Biochemist: Which surface of eukaryotic Sm protein F does this minibinder cover?

Target: MSALPLNPKPFLNGLVGKPVLVKLKWGMEYKGYLVSVDGYMNLQLANTEEYMDGALSGNLGEVLIRCNNVLYIRGVEDIDEEGEMRE

Starting binder: PSPEEEKELEELRKRFERLAKRAEELKKRLGIKPEPEIVLGWYQGNIEPDDFRIMISDLEKEIEELENQ

The two are predicted to dock like this:
């Protein structure tokens, strides 16, 4: 089995200030900017959108996500570039 | 911890890994830059079979999208 990084804290700290997608254990997705990661890997997000089955279900603003609810997290780049330029 | 549950988790983990590798290969062939991700549940030791089923479903949808590009 190919292992992912053994220490997730440096990976998470590298995402602070960047847009992320957080998948929760019950299948819901949050998209927002990662504001902070605490010592237990709880996540604070800003400008957070909630998605259910790929459909926007809410705008949550600032959210604290308990680490035990997180299934996976990754960086996303398309939040920054979409709709940035209009002519 | 049930031996049947542990075997189911191992089978689901292997399926997840195969699908994840396939998705990565598709992105390379299409010239799509992969986004780094971390499965936090592995580090917390609380991954259940339904968690793998969610991740597998997400990967299957991603693979379908990549194949339709």
């Amino acid at each position: 089995m190919s292992a992912l990084p053994l220490n997730p804290k440096p990976f998470l700290n590298g995402l602070v200030g960047k847009p992320v997608l957080v998948k929760l254990k019950w299948g819901m997705e949050y998209k927002g900017y990662l504001v902070s990661v605490d010592g237990y890997m709880n996540l604070q997000l800003a400008n957070t959108e909630e998605y259910m089955d790929g459909a926007l279900s809410g705008n949550l603003g600032e959210v604290l996500i308990r680490c035990n609810n997180v299934l996976y997290i990754r960086g996303v780049e398309d939040i920054d570039e979409e709709g940035e330029m209009r002519e | 911890p049930s031996p049947e549950e542990e075997k189911e988790l191992e089978e689901l983990r292997k399926r997840f890994e195969r699908l994840a590798k396939r998705a990565e290969e598709l992105k390379k062939r299409l010239g799509i830059k992969p986004e780094p991700e971390i499965v936090l549940g592995w580090y917390q030791g609380n991954i259940e079979p339904d968690d793998f089923r969610i991740m597998i479903s997400d990967l299957e949808k991603e693979i379908e999208e990549l194949e339709n590009q």

Structural biologist: It covers a strand edge, target Leu71 to Gly75, and a nonpolar patch including target Pro8, Phe11 and Met41. Target Lys23, Lys25 and Arg74 add positive charge. All structures and binding effects here are computed predictions, not experimental measurements.

Biochemist: Call the best design so far the template. How does p.Val39Met/p.Tyr43Arg compare with it?

Structural biologist: It comes out behind in the prediction, with no reliable placement. In the template, binder Val39 touches target Leu4, while binder Tyr43 lies against target Leu6 and Pro8 and hydrogen-bonds to the backbone of target Pro5. Arginine may suit that nonpolar surface poorly, but either edit could be responsible.

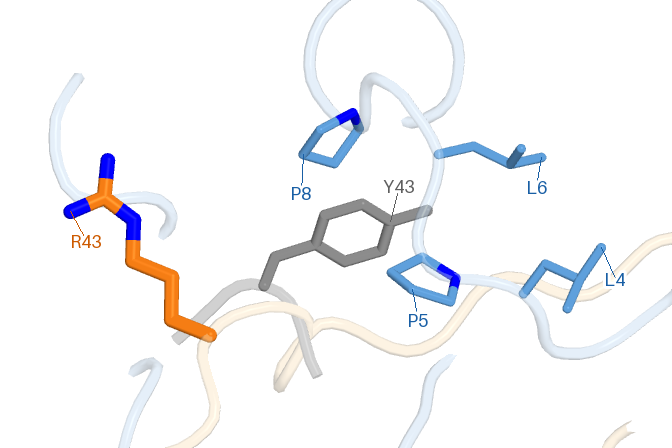
Binder p.Tyr43Arg near target Leu4, Pro5, Leu6 and Pro8, with the old side chain gray, the new orange and target residues blue. The close-ups each come from a single predicted structure, whose polar contacts are dashed; the text counts only contacts that most of the models share.

Biochemist: What about p.Glu35Arg/p.Val39Tyr/p.Ile54Thr?

Structural biologist: The prediction is level, so the template stays. Binder loop position 35 remains peripheral, Tyr39 trades target Leu4 for Tyr72, and the smaller binder Thr54 still reaches target Leu71. Gains and losses elsewhere may cancel.

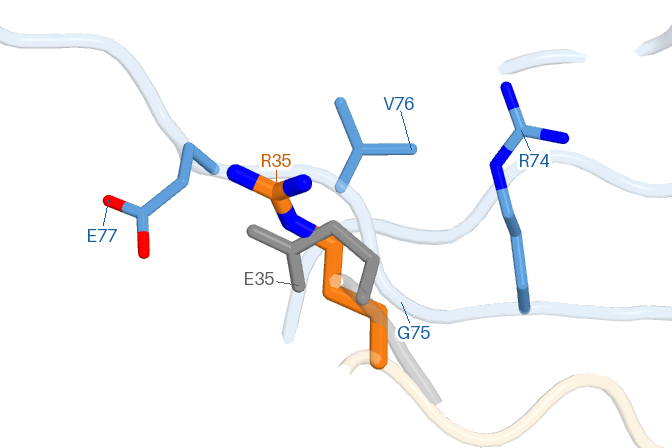
Binder p.Glu35Arg near target Arg74, Gly75 and Glu77.

Biochemist: And p.Pro36Glu/p.Glu37Tyr/p.Ile38Phe?

Structural biologist: These loop edits are predicted to be tolerated, without gain. Binder Tyr37 adds target Met1 and Tyr72, and binder Phe38 spreads onto target Pro5, Met41 and Ile73, but position 36 loses its backbone hydrogen bond to target Gly75. More packing need not mean a better design.

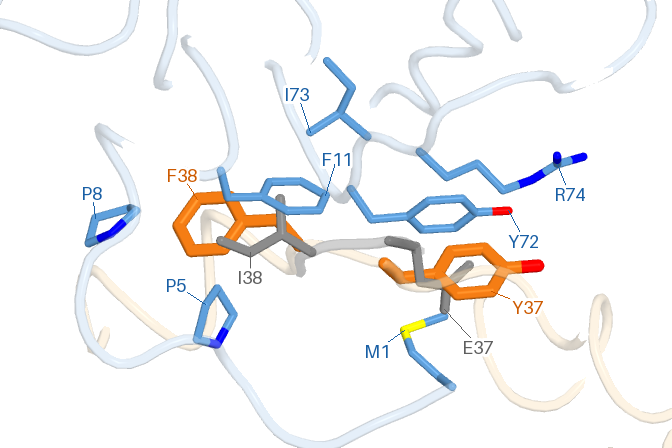
Binder p.Glu37Tyr/p.Ile38Phe near target Pro8, Phe11, Tyr72 and Arg74.

Biochemist: What does p.Gln44Thr do?

Structural biologist: It leaves the prediction about even. In the binder's second helix, glutamine rests against target Cys67, which the shorter threonine only grazes, so that contact seems dispensable.

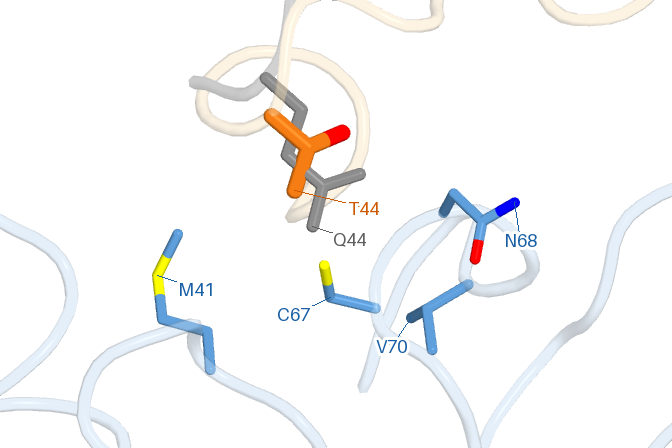
Binder p.Gln44Thr near target Met41 and Cys67.

Biochemist: And p.Leu40Phe, in the same helix?

Structural biologist: It is predicted to be tolerated but no better. Leucine contacts target Met41 and Val70; the ring also reaches target Leu12, Leu43, Cys67 and Ile73, keeping the backbone hydrogen bond to target Leu71. There appears to be room, though polar contacts to target Lys25 and Glu77 disappear elsewhere.

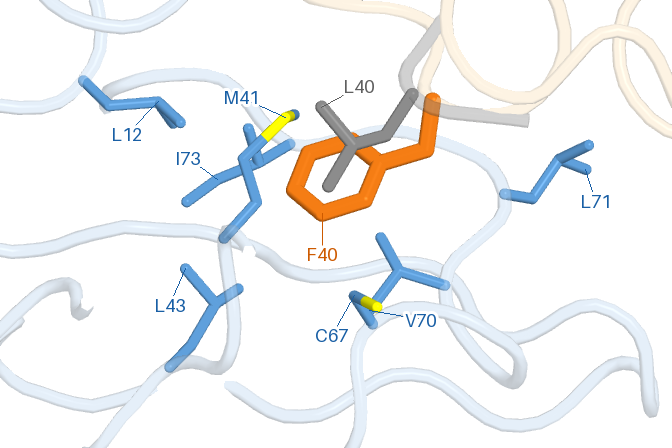
Binder p.Leu40Phe near target Leu12, Met41, Val70 and Ile73.

Biochemist: How about p.Leu40Pro/p.Tyr43Phe/p.Ile47Val?

Structural biologist: That variant is predicted to be damaging and yields no trustworthy complex. Proline lacks an amide hydrogen, which could disrupt backbone pairing with target Leu71. However, binder position 43 also loses its hydroxyl and loop position 47 shrinks, so the cause is unresolved.

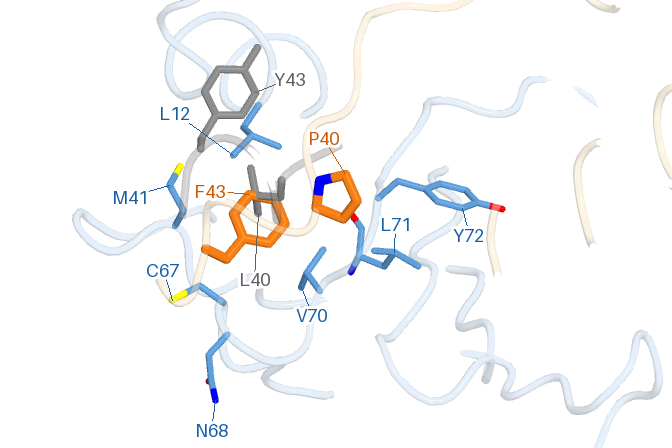
Binder p.Leu40Pro/p.Tyr43Phe overlaid on the template's pose, near target Met41, Val70 and Leu71.

Biochemist: And p.Leu9Met/p.Glu37Met?

Structural biologist: It comes out ahead in the prediction and becomes the template. Binder Met37 keeps contact with target Arg74 and adds Tyr72, whose ring suits a flexible nonpolar neighbour. Binder Ile38 also gains target Leu12. Position 9, in the first helix, has no lasting target contact, making Met37 the likelier contributor, though it is not isolated.

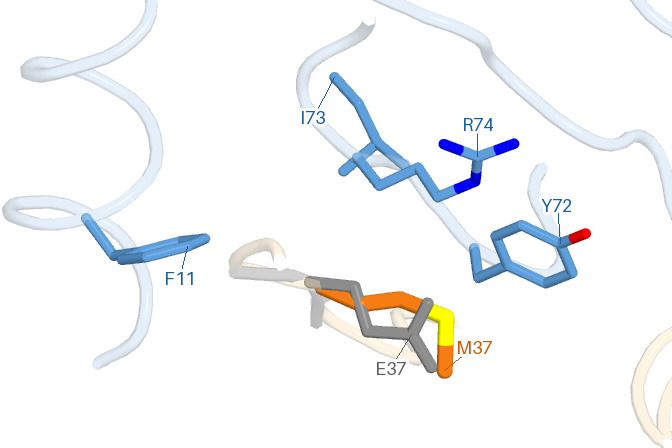
Binder p.Glu37Met near target Tyr72 and Arg74.

Biochemist: What happens with p.Asp51Asn/p.Asp58Arg?

Structural biologist: It falls far behind in the prediction, without a dependable pose. These aspartates in the binder's third helix formed salt bridges with target Lys25 and Lys23, respectively. Neutralizing one and reversing the other probably spoils the charge match.

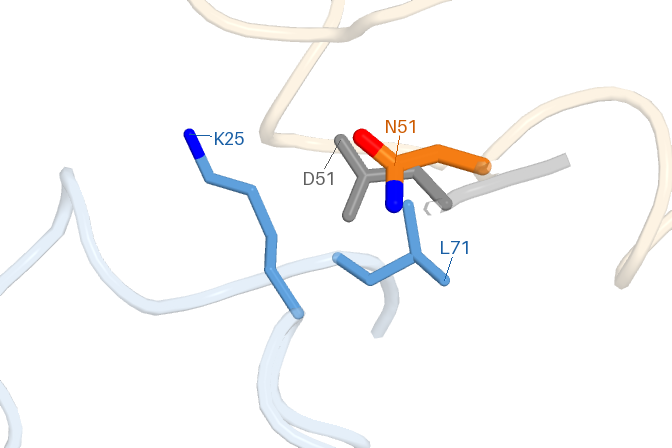
Binder p.Asp51Asn near target Lys25 and Leu71.

Biochemist: And p.Pro36Ser?

Structural biologist: The predicted effect is neutral, so proline stays. Serine still touches target Phe11 and makes a backbone hydrogen bond to target Gly75, while binder Ile38 loses target Leu12.

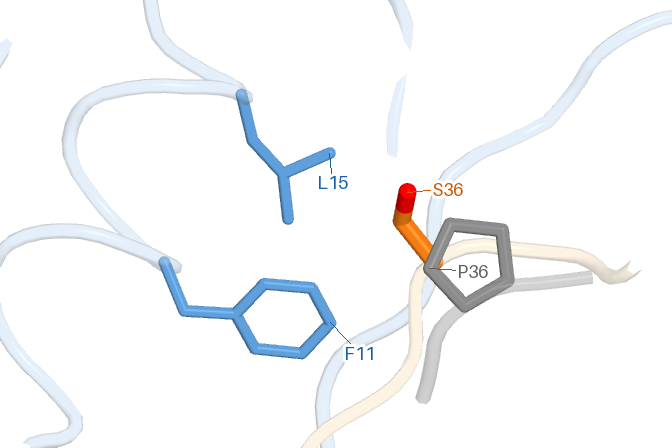
Binder p.Pro36Ser near target Phe11 and Leu15.

Biochemist: How does p.Val39Met/p.Leu40Gly/p.Gln44Trp fare?

Structural biologist: It is predicted to be damaging, and its placement is uncertain. Glycine removes the side chain lying against target Val70 and Ile73, tryptophan might crowd target Cys67, and methionine lengthens a loop residue making little contact. Their effects cannot be separated.

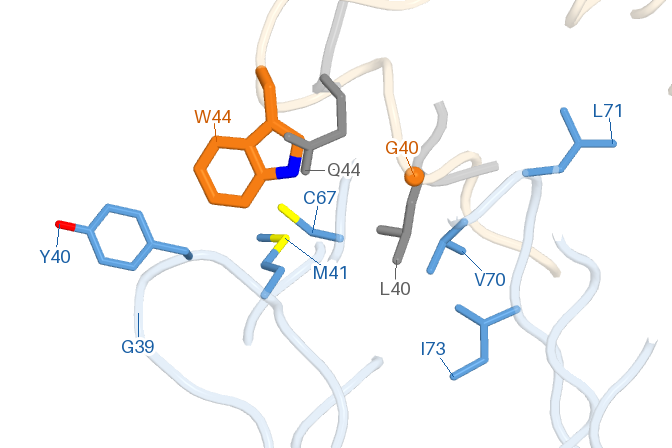
Binder p.Leu40Gly/p.Gln44Trp near target Met41, Cys67, Val70 and Ile73.

Biochemist: And p.Gly41Pro?

Structural biologist: This comes out far ahead in the prediction and is the new template. Glycine made a backbone hydrogen bond to target Leu71; proline instead nestles against target Lys25 and Leu71. Binder Glu35 also gains a backbone hydrogen bond to target Arg74. The ring plausibly adds nonpolar contact while stiffening the start of the second helix.

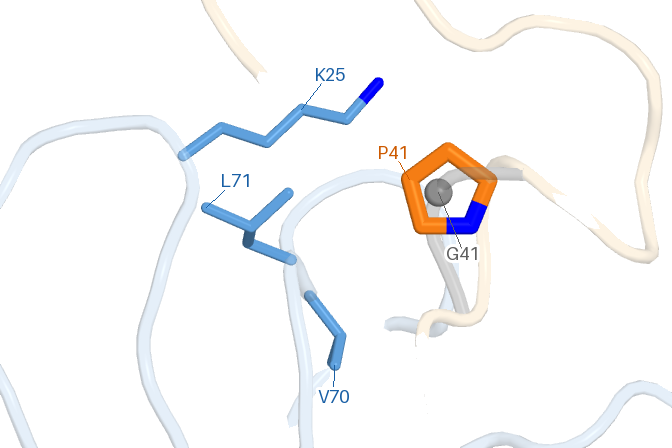
Binder p.Gly41Pro near target Lys25, Val70 and Leu71.

Biochemist: What of p.Phe16His/p.Ile32Val/p.Leu40Ala?

Structural biologist: The prediction puts it behind. Binder Ala40 retains target Val70 and the backbone pairing but loses target Met41, suggesting it underfills the patch. Binder positions 16 and 32 hardly engage the target, though they could affect the fold.

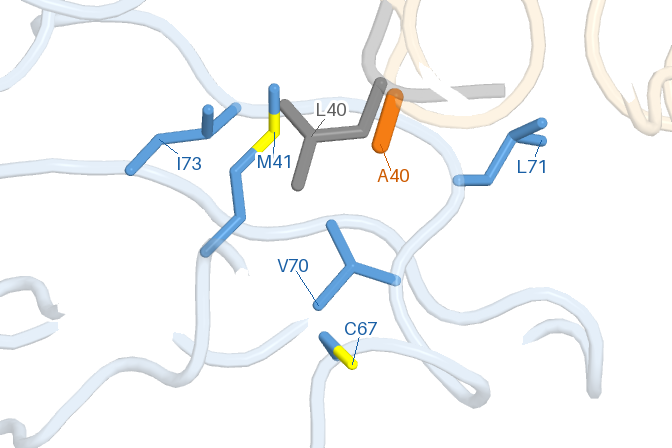
Binder p.Leu40Ala near target Met41, Val70 and Leu71.

Biochemist: And p.Lys33Leu/p.Pro41Gly/p.Glu62Gly?

Structural biologist: It is predicted to be severely damaging, with no convincing pose. Binder Lys33 only brushed target Glu77, but reverting Pro41 undoes a large gain, and removing Glu62 from the third helix forfeits a salt bridge to target Arg74. Both glycines may also loosen their helices.

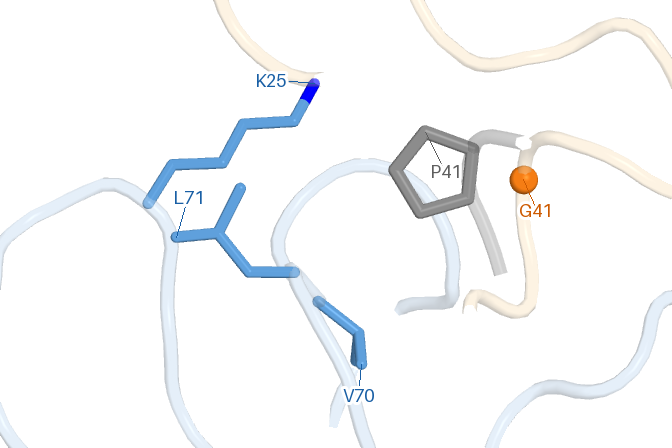
Binder p.Pro41Gly near target Lys25 and Leu71.

Biochemist: What about p.Pro36Tyr?

Structural biologist: It comes out behind in the prediction. Tyrosine gives up target Phe11, and binder Glu35 loses its hydrogen bond to target Arg74. Serine and glutamate kept the Phe11 contact in earlier variants, so the bulky ring may fit poorly.

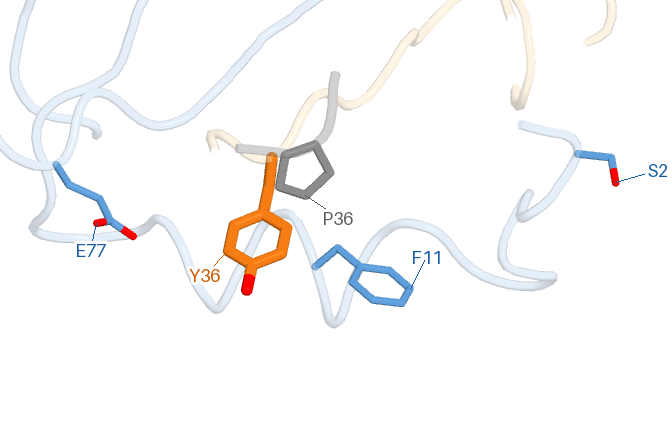
Binder p.Pro36Tyr near target Ser2, Phe11 and Glu77.

Biochemist: And p.Ser2Pro/p.Glu5Val/p.Pro34Asn?

Structural biologist: Together they are predicted to be advantageous, and all enter the template. Binder positions 2 and 5 make no steady target contact, and loop residue Asn34 merely skims target Arg74. The contacts do not explain this gain.

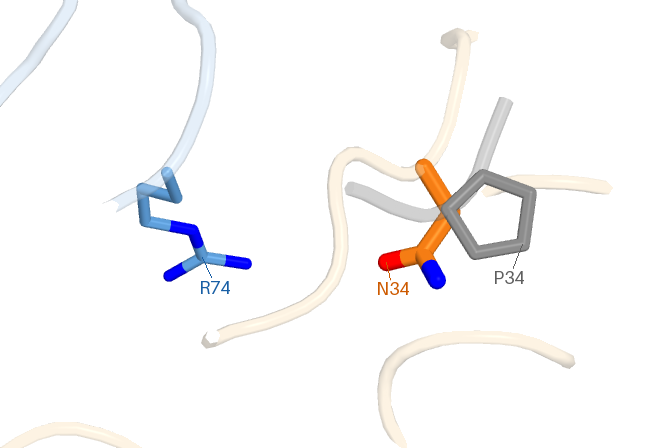
Binder p.Pro34Asn near target Arg74.

Biochemist: How does p.Leu40Lys/p.Glu62Ile compare?

Structural biologist: It lands far behind in the prediction and cannot be placed reliably. Lysine would bring charge against nonpolar target Met41 and Val70, while isoleucine cannot keep the salt bridge to target Arg74. Either could be costly.

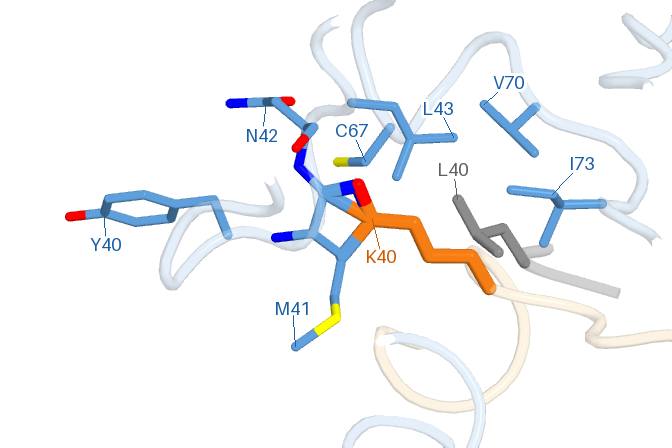
Binder p.Leu40Lys near target Met41, Val70 and Ile73.

Biochemist: And p.Val39Phe/p.Tyr43Leu/p.Met55Leu?

Structural biologist: This variant is predicted to be strongly damaging. Binder Phe39 gains target Leu71, while Leu55, in the binder's third helix, loses it. Binder Leu43 trades target Pro5 for Leu4. Binder Leu40 and Pro41 also lose target Met41 and Lys25, respectively, suggesting that the combination disturbs the wider fit.

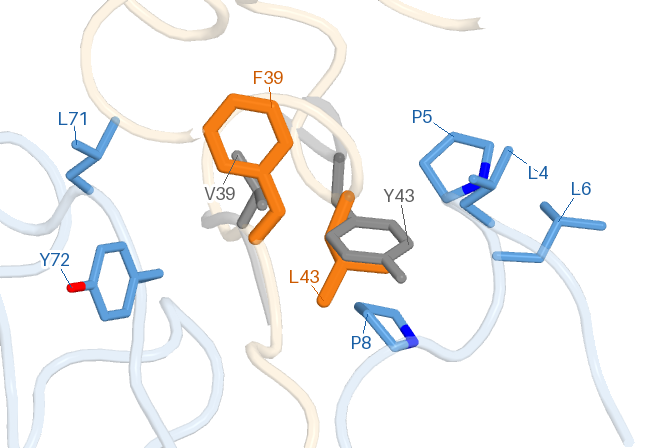
Binder p.Val39Phe/p.Tyr43Leu near target Leu4, Pro5, Pro8 and Leu71.

Biochemist: Which design is best overall?

Structural biologist: The one carrying p.Ser2Pro/p.Glu5Val/p.Leu9Met/p.Pro34Asn/p.Glu37Met/p.Gly41Pro. It comes out far ahead of the start in the prediction, with a confidently modelled interface.

Final binder: PPPEVEKEMEELRKRFERLAKRAEELKKRLGIKNEPMIVLPWYQGNIEPDDFRIMISDLEKEIEELENQ

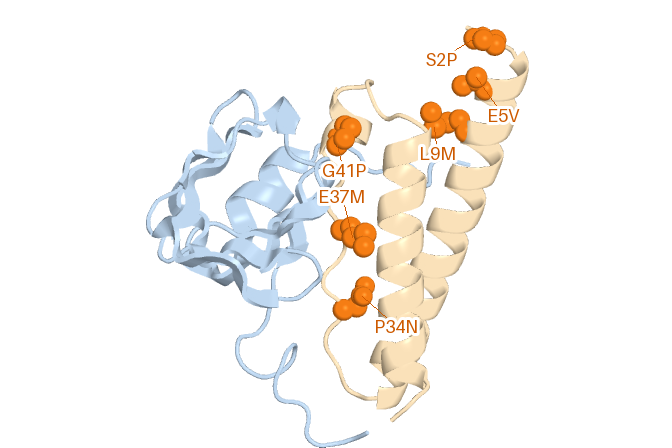
The final complex, with the target pale blue, the binder pale orange and side chains differing from the start as orange spheres.

Biochemist: So what does this target want from a binder?

Structural biologist: The predictions favor backbone pairing from binder positions 38 and 40 to target Ile73 and Leu71, with sizeable hydrophobic side chains at both; phenylalanine is tolerated without benefit. Proline at binder 41 is the clearest single gain. Around these, the favored binder sets Met37 and Met55 against target Tyr72, Tyr43 against target Pro5 and Pro8, and acidic Asp58 and Glu62 opposite target Lys23 and Arg74.

They disfavor tyrosine at binder 36. With less certainty, because the edits came in combinations, they also argue against small residues, proline or lysine at 40, replacing Tyr43, and removing the third helix's acids that face the target's positive charges.